# Binding the edge of a cupin sheet

An exposed β-sheet poses a double chemical problem. Its edge offers backbone groups that need hydrogen-bond partners, while its face carries greasy side chains that are best kept from water. Here the sheet belongs to a quercetin dioxygenase-like cupin family protein from the Terrabacteria group, and its partner is an 87-residue minibinder. All structures and binding outcomes below are computed predictions, not measurements.

Target sequence: MSIANVTFEPGCRNNWHRHNATAGGGQILLATAGRGWYQAEGDEPVSLTPGTVIVIPAGTKHCHGAKADSWFSHVAIAVPGENTSNEWLEPVADDYYDALHPEPGSKSAG

Starting binder: GRPRRKLPSPLPGLEIYQDVEDPDIIEIILISGGVRSIVNIYLDKDEDIIVGTLAIDPNDPSNEVFKRVKVKFTDTKPVVIKVPLKQ

This is the structural model for those sequences.
Amino acid sequence: MSIANVTFEPGCRNNWHRHNATAGGGQILLATAGRGWYQAEGDEPVSLTPGTVIVIPAGTKHCHGAKADSWFSHVAIAVPGENTSNEWLEPVADDYYDALHPEPGSKSAG
Amino acid sequence: GRPRRKLPSPLPGLEIYQDVEDPDIIEIILISGGVRSIVNIYLDKDEDIIVGTLAIDPNDPSNEVFKRVKVKFTDTKPVVIKVPLKQ
């Protein structure tokens, strides 16, 4: 597994993207400092706080980054797989990203 | 245990280890407010992801929090695991 430490400035996030693979693959994030978002297209957003681990399946269209009012840091782990590639898509619009809020009582898998 | 290499960490309460012989075995230690949260990540024989977590508060050692989760590569939903930290 390849491992990186990543830090986002407030409101910074990556474009919509997929971690593609024909077998295995995906990504694991471990939030280490600050507050961030994970958003898969069409799903509820997930708030990322220190100690949150999220395992992201290969092929999932998603984004992640810092909340509008916080820095955010995480460990990124690339999961081994076959024929892996990153598919970078459109930027995440400011008004979309700034409006992210989990509903009270939102549930996590796990 | 197995020989491990300590990887660079940007945070004083974050330690990252990778197994010397198997680069797919990762251990991450978060220390916050005296609580040690240990995250072990590896692949099983079927190449499914195993995430093991152990949180130890030295002021309440009888209330250890341990979890072990298997994530299949055929899963289509993200899996979220929250390890307790004391701020």

Binder residues 79 to 83 run alongside target residues 51 to 55, while other binder strands cover the sheet's face and target M1. Each step alters the template, meaning the best design so far. Residues belong to the binder unless marked as the target's.

## The edge strand and surrounding loops

Q: P78 rests against target Y38, I54 and P57, and V83 pairs its backbone with target G51. What does P78W+V83N do?

A: It brings a large predicted loss, with no reliable binding arrangement. Tryptophan may be too bulky for proline's niche, though either change could be responsible.

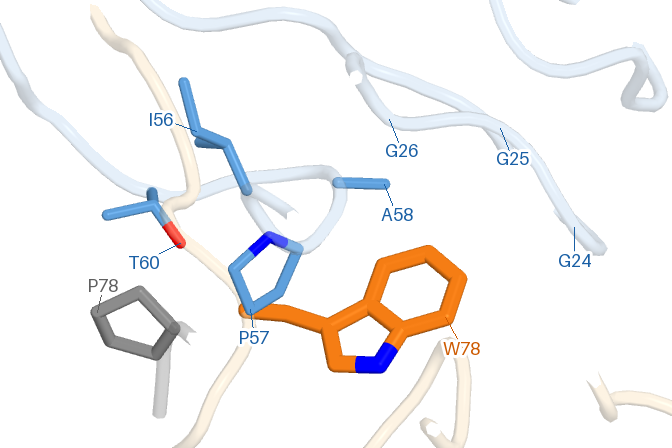
P78W overlaid on the template's pose, with the old side chain gray, the new one orange and target residues, including G24 and P57, blue. Throughout, dashed lines are the polar contacts of just the one model drawn; the text follows the consensus of the predictions, so the two can differ.

Q: S9 only grazes target N5. How does S9M fare?

A: Predicted binding is essentially unchanged, so the template stays. M9 reaches target I3, but P8, P10 and L11 lose contacts, perhaps cancelling the benefit.

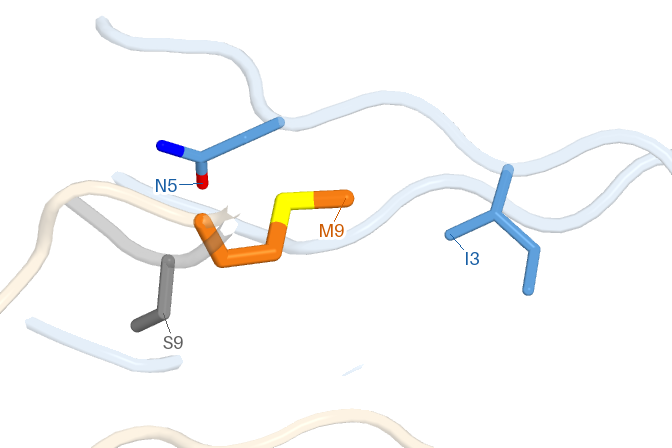
S9M beside target I3 and N5.

Q: I49 contacts target I28 and V79, and K82 lies against target T52. What about I49V+K82V?

A: The pair is predicted to destabilize the complex severely, leaving the binder's placement uncertain. Both side chains get shorter, so either might fall short of its partners.

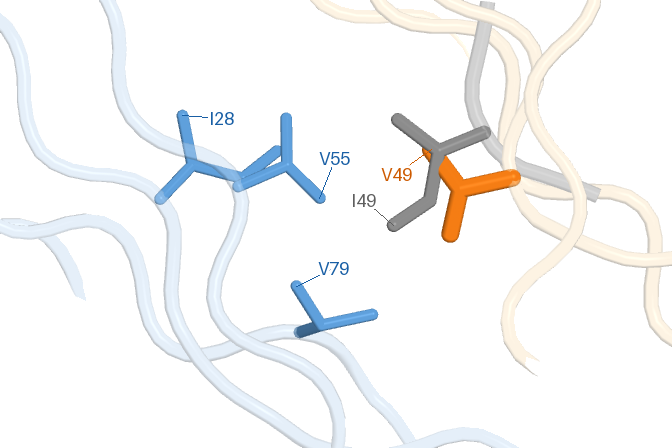
I49V with target I28, V55 and V79.

Q: In the loop before the edge strand, F73 leans on target G24 and D75 brushes target P57. What follows from F73K+D75A?

A: A predicted gain makes this the new template. K73 and A75 hardly touch the target, but I26 now meets target I77, and L30 shifts from target L30 to target T32 and P50. The pair may help indirectly, by changing how the binder sits.

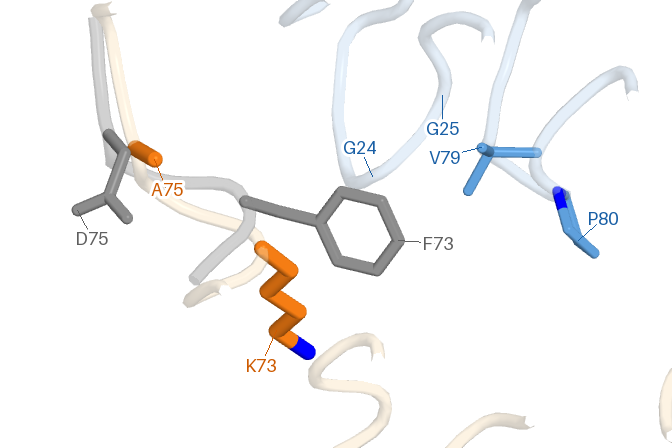
F73K+D75A near target G24, G25, V79 and P80.

## The target's N-terminus and the paired strands

Q: D24 sits against target M1 and hydrogen-bonds to its backbone, while K77 skims target V55 and P57. What does D24R+K77I do?

A: The predicted loss is large. R24 scarcely reaches target M1, and Q18 loses its bond there too. Arginine plausibly suits a positively charged chain terminus poorly, though K77I may contribute.

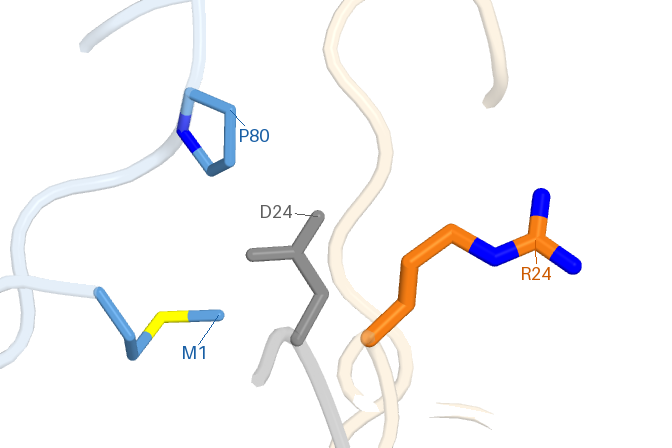
D24R near target M1 and P80.

Q: Q18 bonds to the backbone of target M1, and I81 meets target V53 through both backbone and side chain. How does Q18V+I81P turn out?

A: It is predicted to destabilize the complex greatly, and no dependable arrangement emerges. Proline lacks the backbone NH used in strand pairing, and valine lacks glutamine's polar tip. Either could explain it.

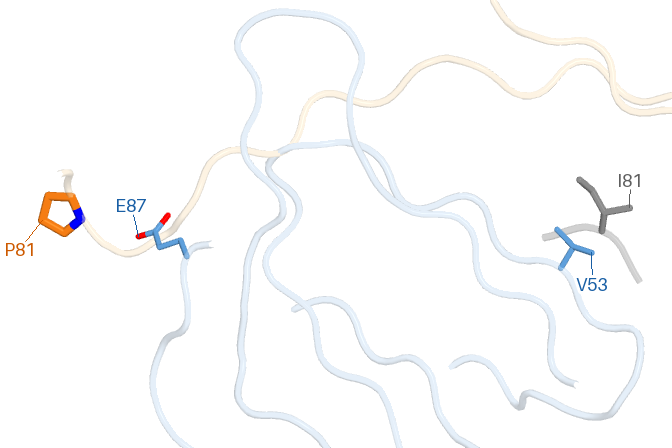
I81P overlaid on the template's pose, with target V53 and E87.

Q: V51 lightly touches target V53 and V55, and V83 pairs with target G51. Does V51I+V83L matter?

A: The prediction holds level, and neither change is kept. Both positions retain their contacts, suggesting room for slightly larger side chains.

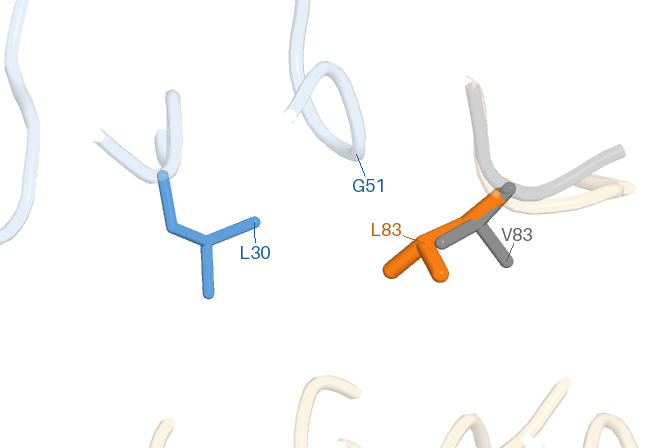
V83L beside target L30 and G51.

## The outer loops

Q: D60 makes no lasting contact with the target. What happens with D60N?

A: There is no real predicted difference, so D60 stays. N60 is equally uninvolved, which probably explains it.

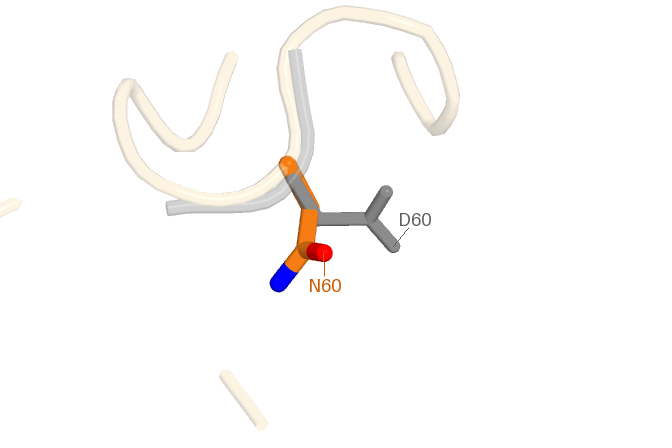
D60N, with no target residue near enough to draw.

Q: P10 lies on target N5, and A75 grazes target P57. What comes of P10G+A75E?

A: It is a predicted draw, leaving the template as it is. G10 lets go, and E75 remains peripheral. Hydrogen bonds to target M1 disappear, perhaps offset by L14 meeting target N5 and I28 meeting target V75.

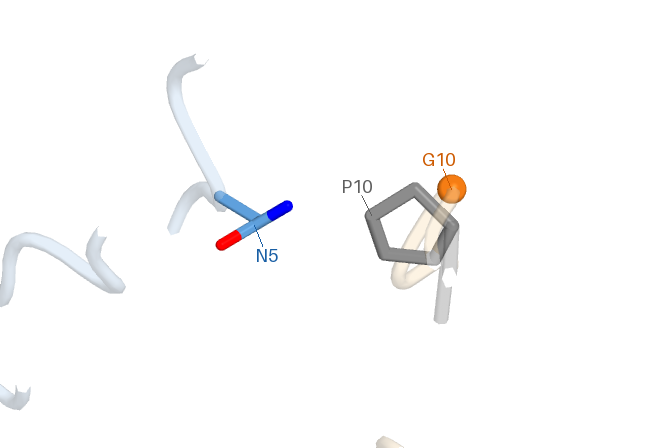
P10G beside target N5.

## Side chains along the edge

Q: S32 brushes target P50, and P78 nestles among target Y38, I54 and P57. What about S32F+P78M?

A: A large predicted loss follows. F32 settles on target P50, while L30 leaves target T32. M78 keeps target Y38 but trades target I54 and P57 for target V46. Lost proline fit and crowding by phenylalanine are both plausible causes.

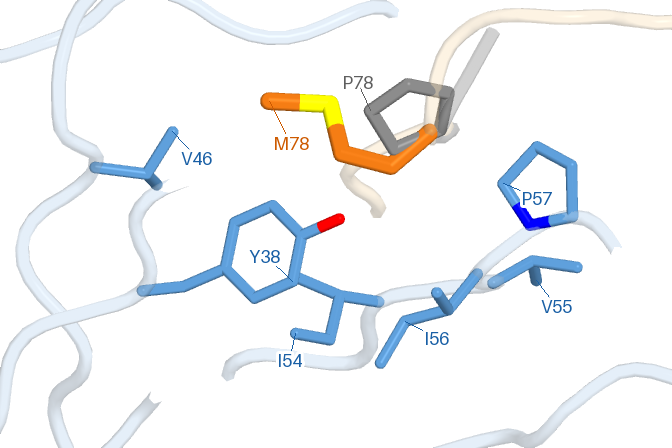
P78M among target Y38, V46, I54 and P57.

Q: V80 covers target V46 and I54. How does V80K fare?

A: It is predicted to destabilize the complex sharply. K80 forms a salt bridge with target E103 and swaps target I54 for target T52, which K82 loses. The charge pair apparently cannot replace valine's nonpolar fit.

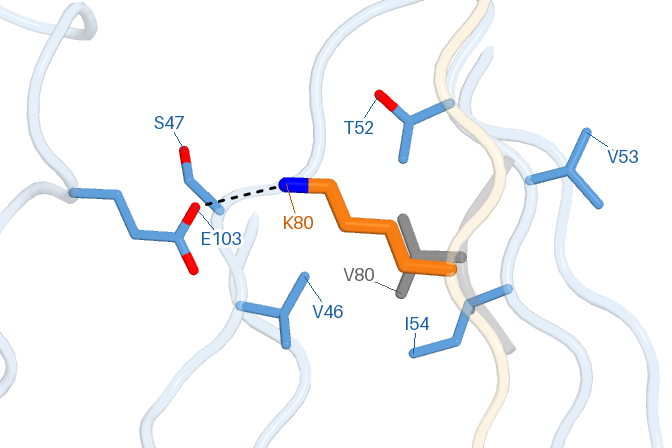
V80K with target V46, T52, I54 and E103.

Q: L43 touches target M1 and P80, and V80 still covers target V46 and I54. What does L43Q+V80A do?

A: The result is a predicted loss. Q43 keeps only target M1, and A80 just skims target V53 and I54. Thinner hydrophobic packing at either site is the likely cost.

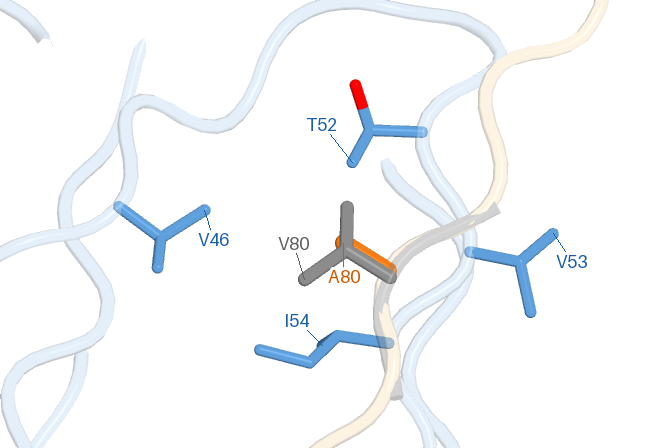
V80A near target V46, V53 and I54.

Q: G52 has no regular target partner, while V83 pairs with target G51. What follows from G52Q+V83F?

A: Predicted binding barely moves, and the template stands. Q52 stays out of the interface. F83 touches target G51 without the backbone bond, while K82 gains a bond to target S47, possibly compensating.

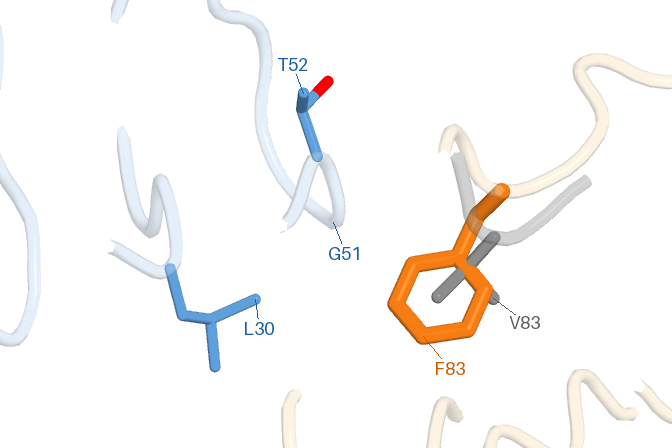
V83F near target L30, G51 and T52.

Q: K82 rests on target T52. What happens with K82R?

A: It is predicted to stabilize the complex and joins the template. R82 keeps that packing and hydrogen-bonds to target T52 and the backbone of target S47, although V83 releases target G51. Since the charge is unchanged, arginine's broader array of hydrogen-bond donors probably makes the difference.

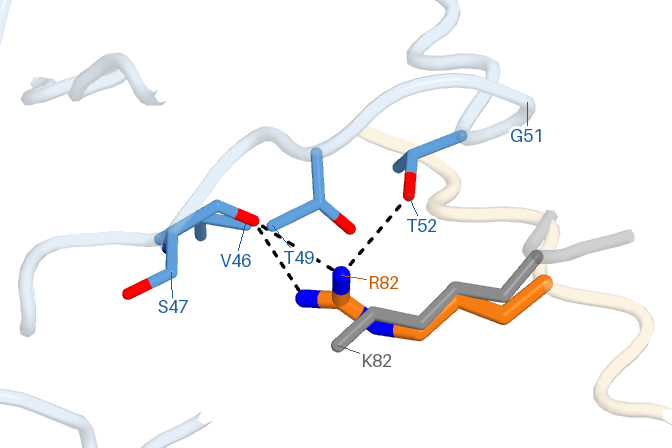
K82R with target S47, G51 and T52.

## From the N-terminus across the sheet

Q: D24 holds target M1 through packing and a hydrogen bond. How does D24N compare?

A: It gives a predicted loss. N24 hardly touches target M1, and Q18, P23 and I41 lose their contacts with it. Asparagine is similar in size, so aspartate's charge or hydrogen-bond acceptors seem to anchor this cluster.

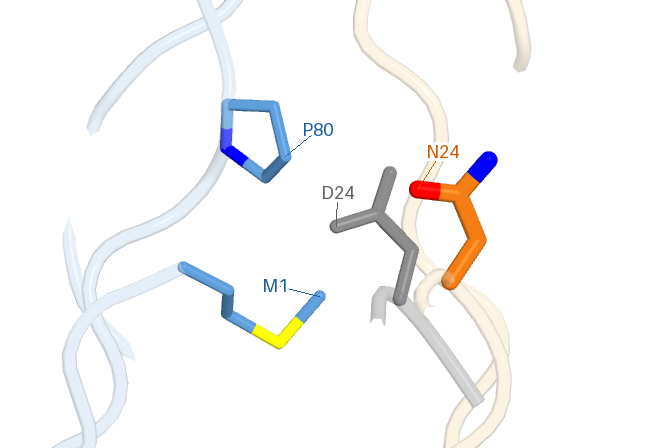
D24N beside target M1 and P80.

Q: L7 leans on target I3, and I81 pairs with and covers target V53. What about L7M+I81Q?

A: The model predicts a large loss. M7 disengages, and Q81 keeps the backbone bond but loses the packing. Bonds to target M1 also go. Nonpolar fit probably matters at one or both positions.

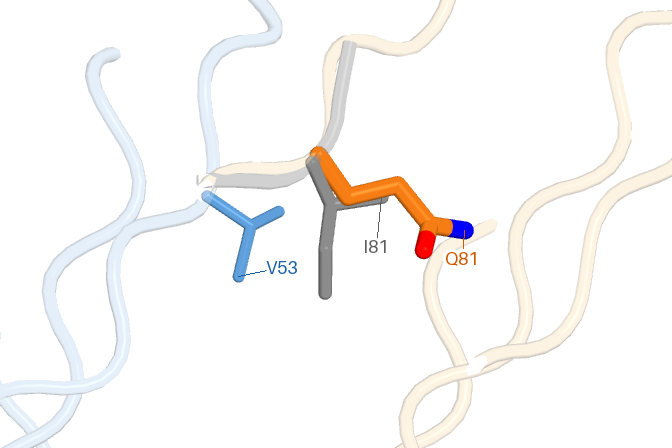
I81Q beside target V53.

Q: V79 pairs its backbone with target V55. What does V79A do?

A: It is predicted to destabilize the complex. The bond survives, so the contacts do not explain the result. Alanine's weaker preference for β-strands might.

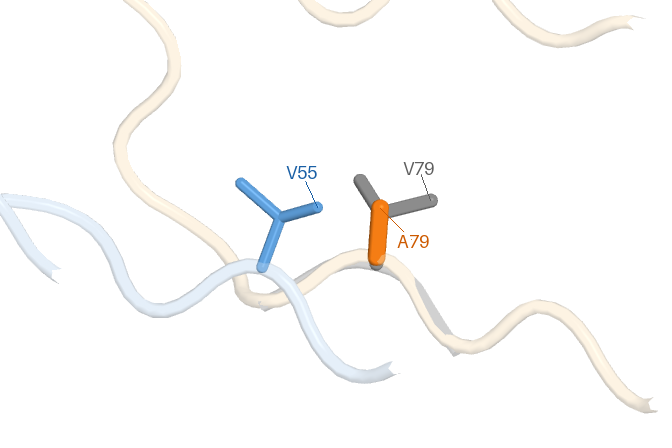
V79A beside target V55.

Q: A75 only brushes target P57. What comes of A75D, which restores the starting residue?

A: A large predicted loss results. D75 remains marginal, yet distant contacts with target I3 and M1 vanish, and D46 approaches the like-charged target E82. This suggests that alanine contributes to the F73K+D75A gain. Charge alone is an unlikely explanation, because glutamate is tolerated here alongside P10G.

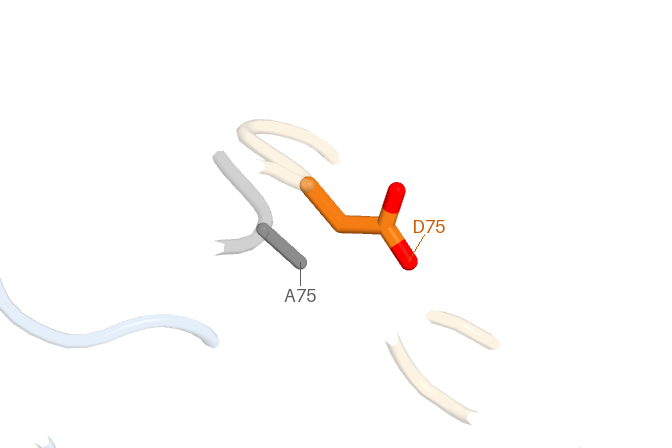
A75D, with no target residue within drawing range.

Q: L30 spans target T32 and P50. How does L30V turn out?

A: The step yields a predicted loss. V30 only grazes target L30, which V39 stops touching. Valine is probably too short to fill leucine's space.

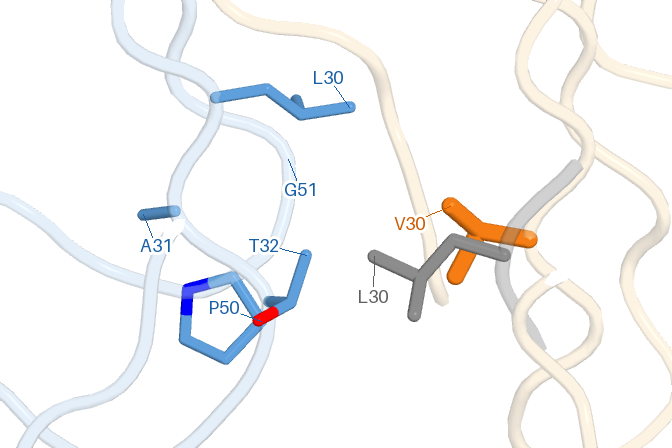
L30V near target L30, T32 and P50.

## The whole interface

The best design carries F73K+D75A+K82R. It shows a large predicted gain over the start, with a confidently modelled interface.

Final binder: GRPRRKLPSPLPGLEIYQDVEDPDIIEIILISGGVRSIVNIYLDKDEDIIVGTLAIDPNDPSNEVFKRVKVKKTATKPVVIRVPLKQ

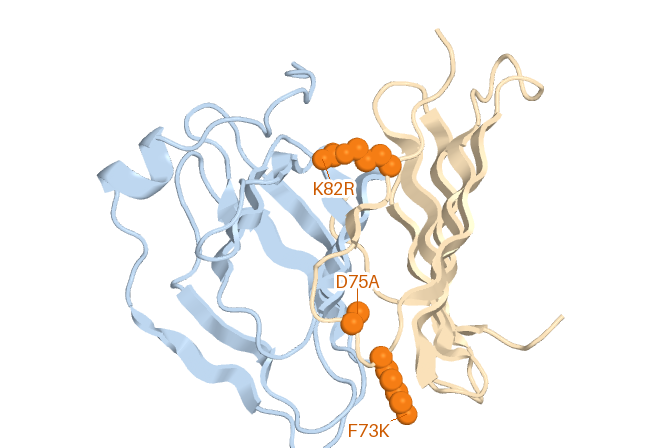
The final complex, with the target pale blue, the binder pale orange and the changed side chains as orange spheres.

The predictions favor an edge strand whose backbone at V79 and I81 pairs with target V55 and V53. Valine is preferred to alanine at 79 and to lysine at 80, where it covers target V46 and I54. Arginine at 82 adds hydrogen bonds to target S47 and T52, while position 83 tolerates larger nonpolar residues.

Across the face, the models favor hydrophobic side chains with enough reach, most clearly leucine at 30. L7, L43, I49, P78 and I81 also look worth keeping, although their evidence comes from paired changes. Around target M1, the preferred arrangement is aspartate at 24, supported by Q18 and the backbone of P23.

The predictions argue against aspartate at 75, where alanine does well, and probably against proline within the paired strand. They also discourage giving up snug nonpolar packing to gain a salt bridge.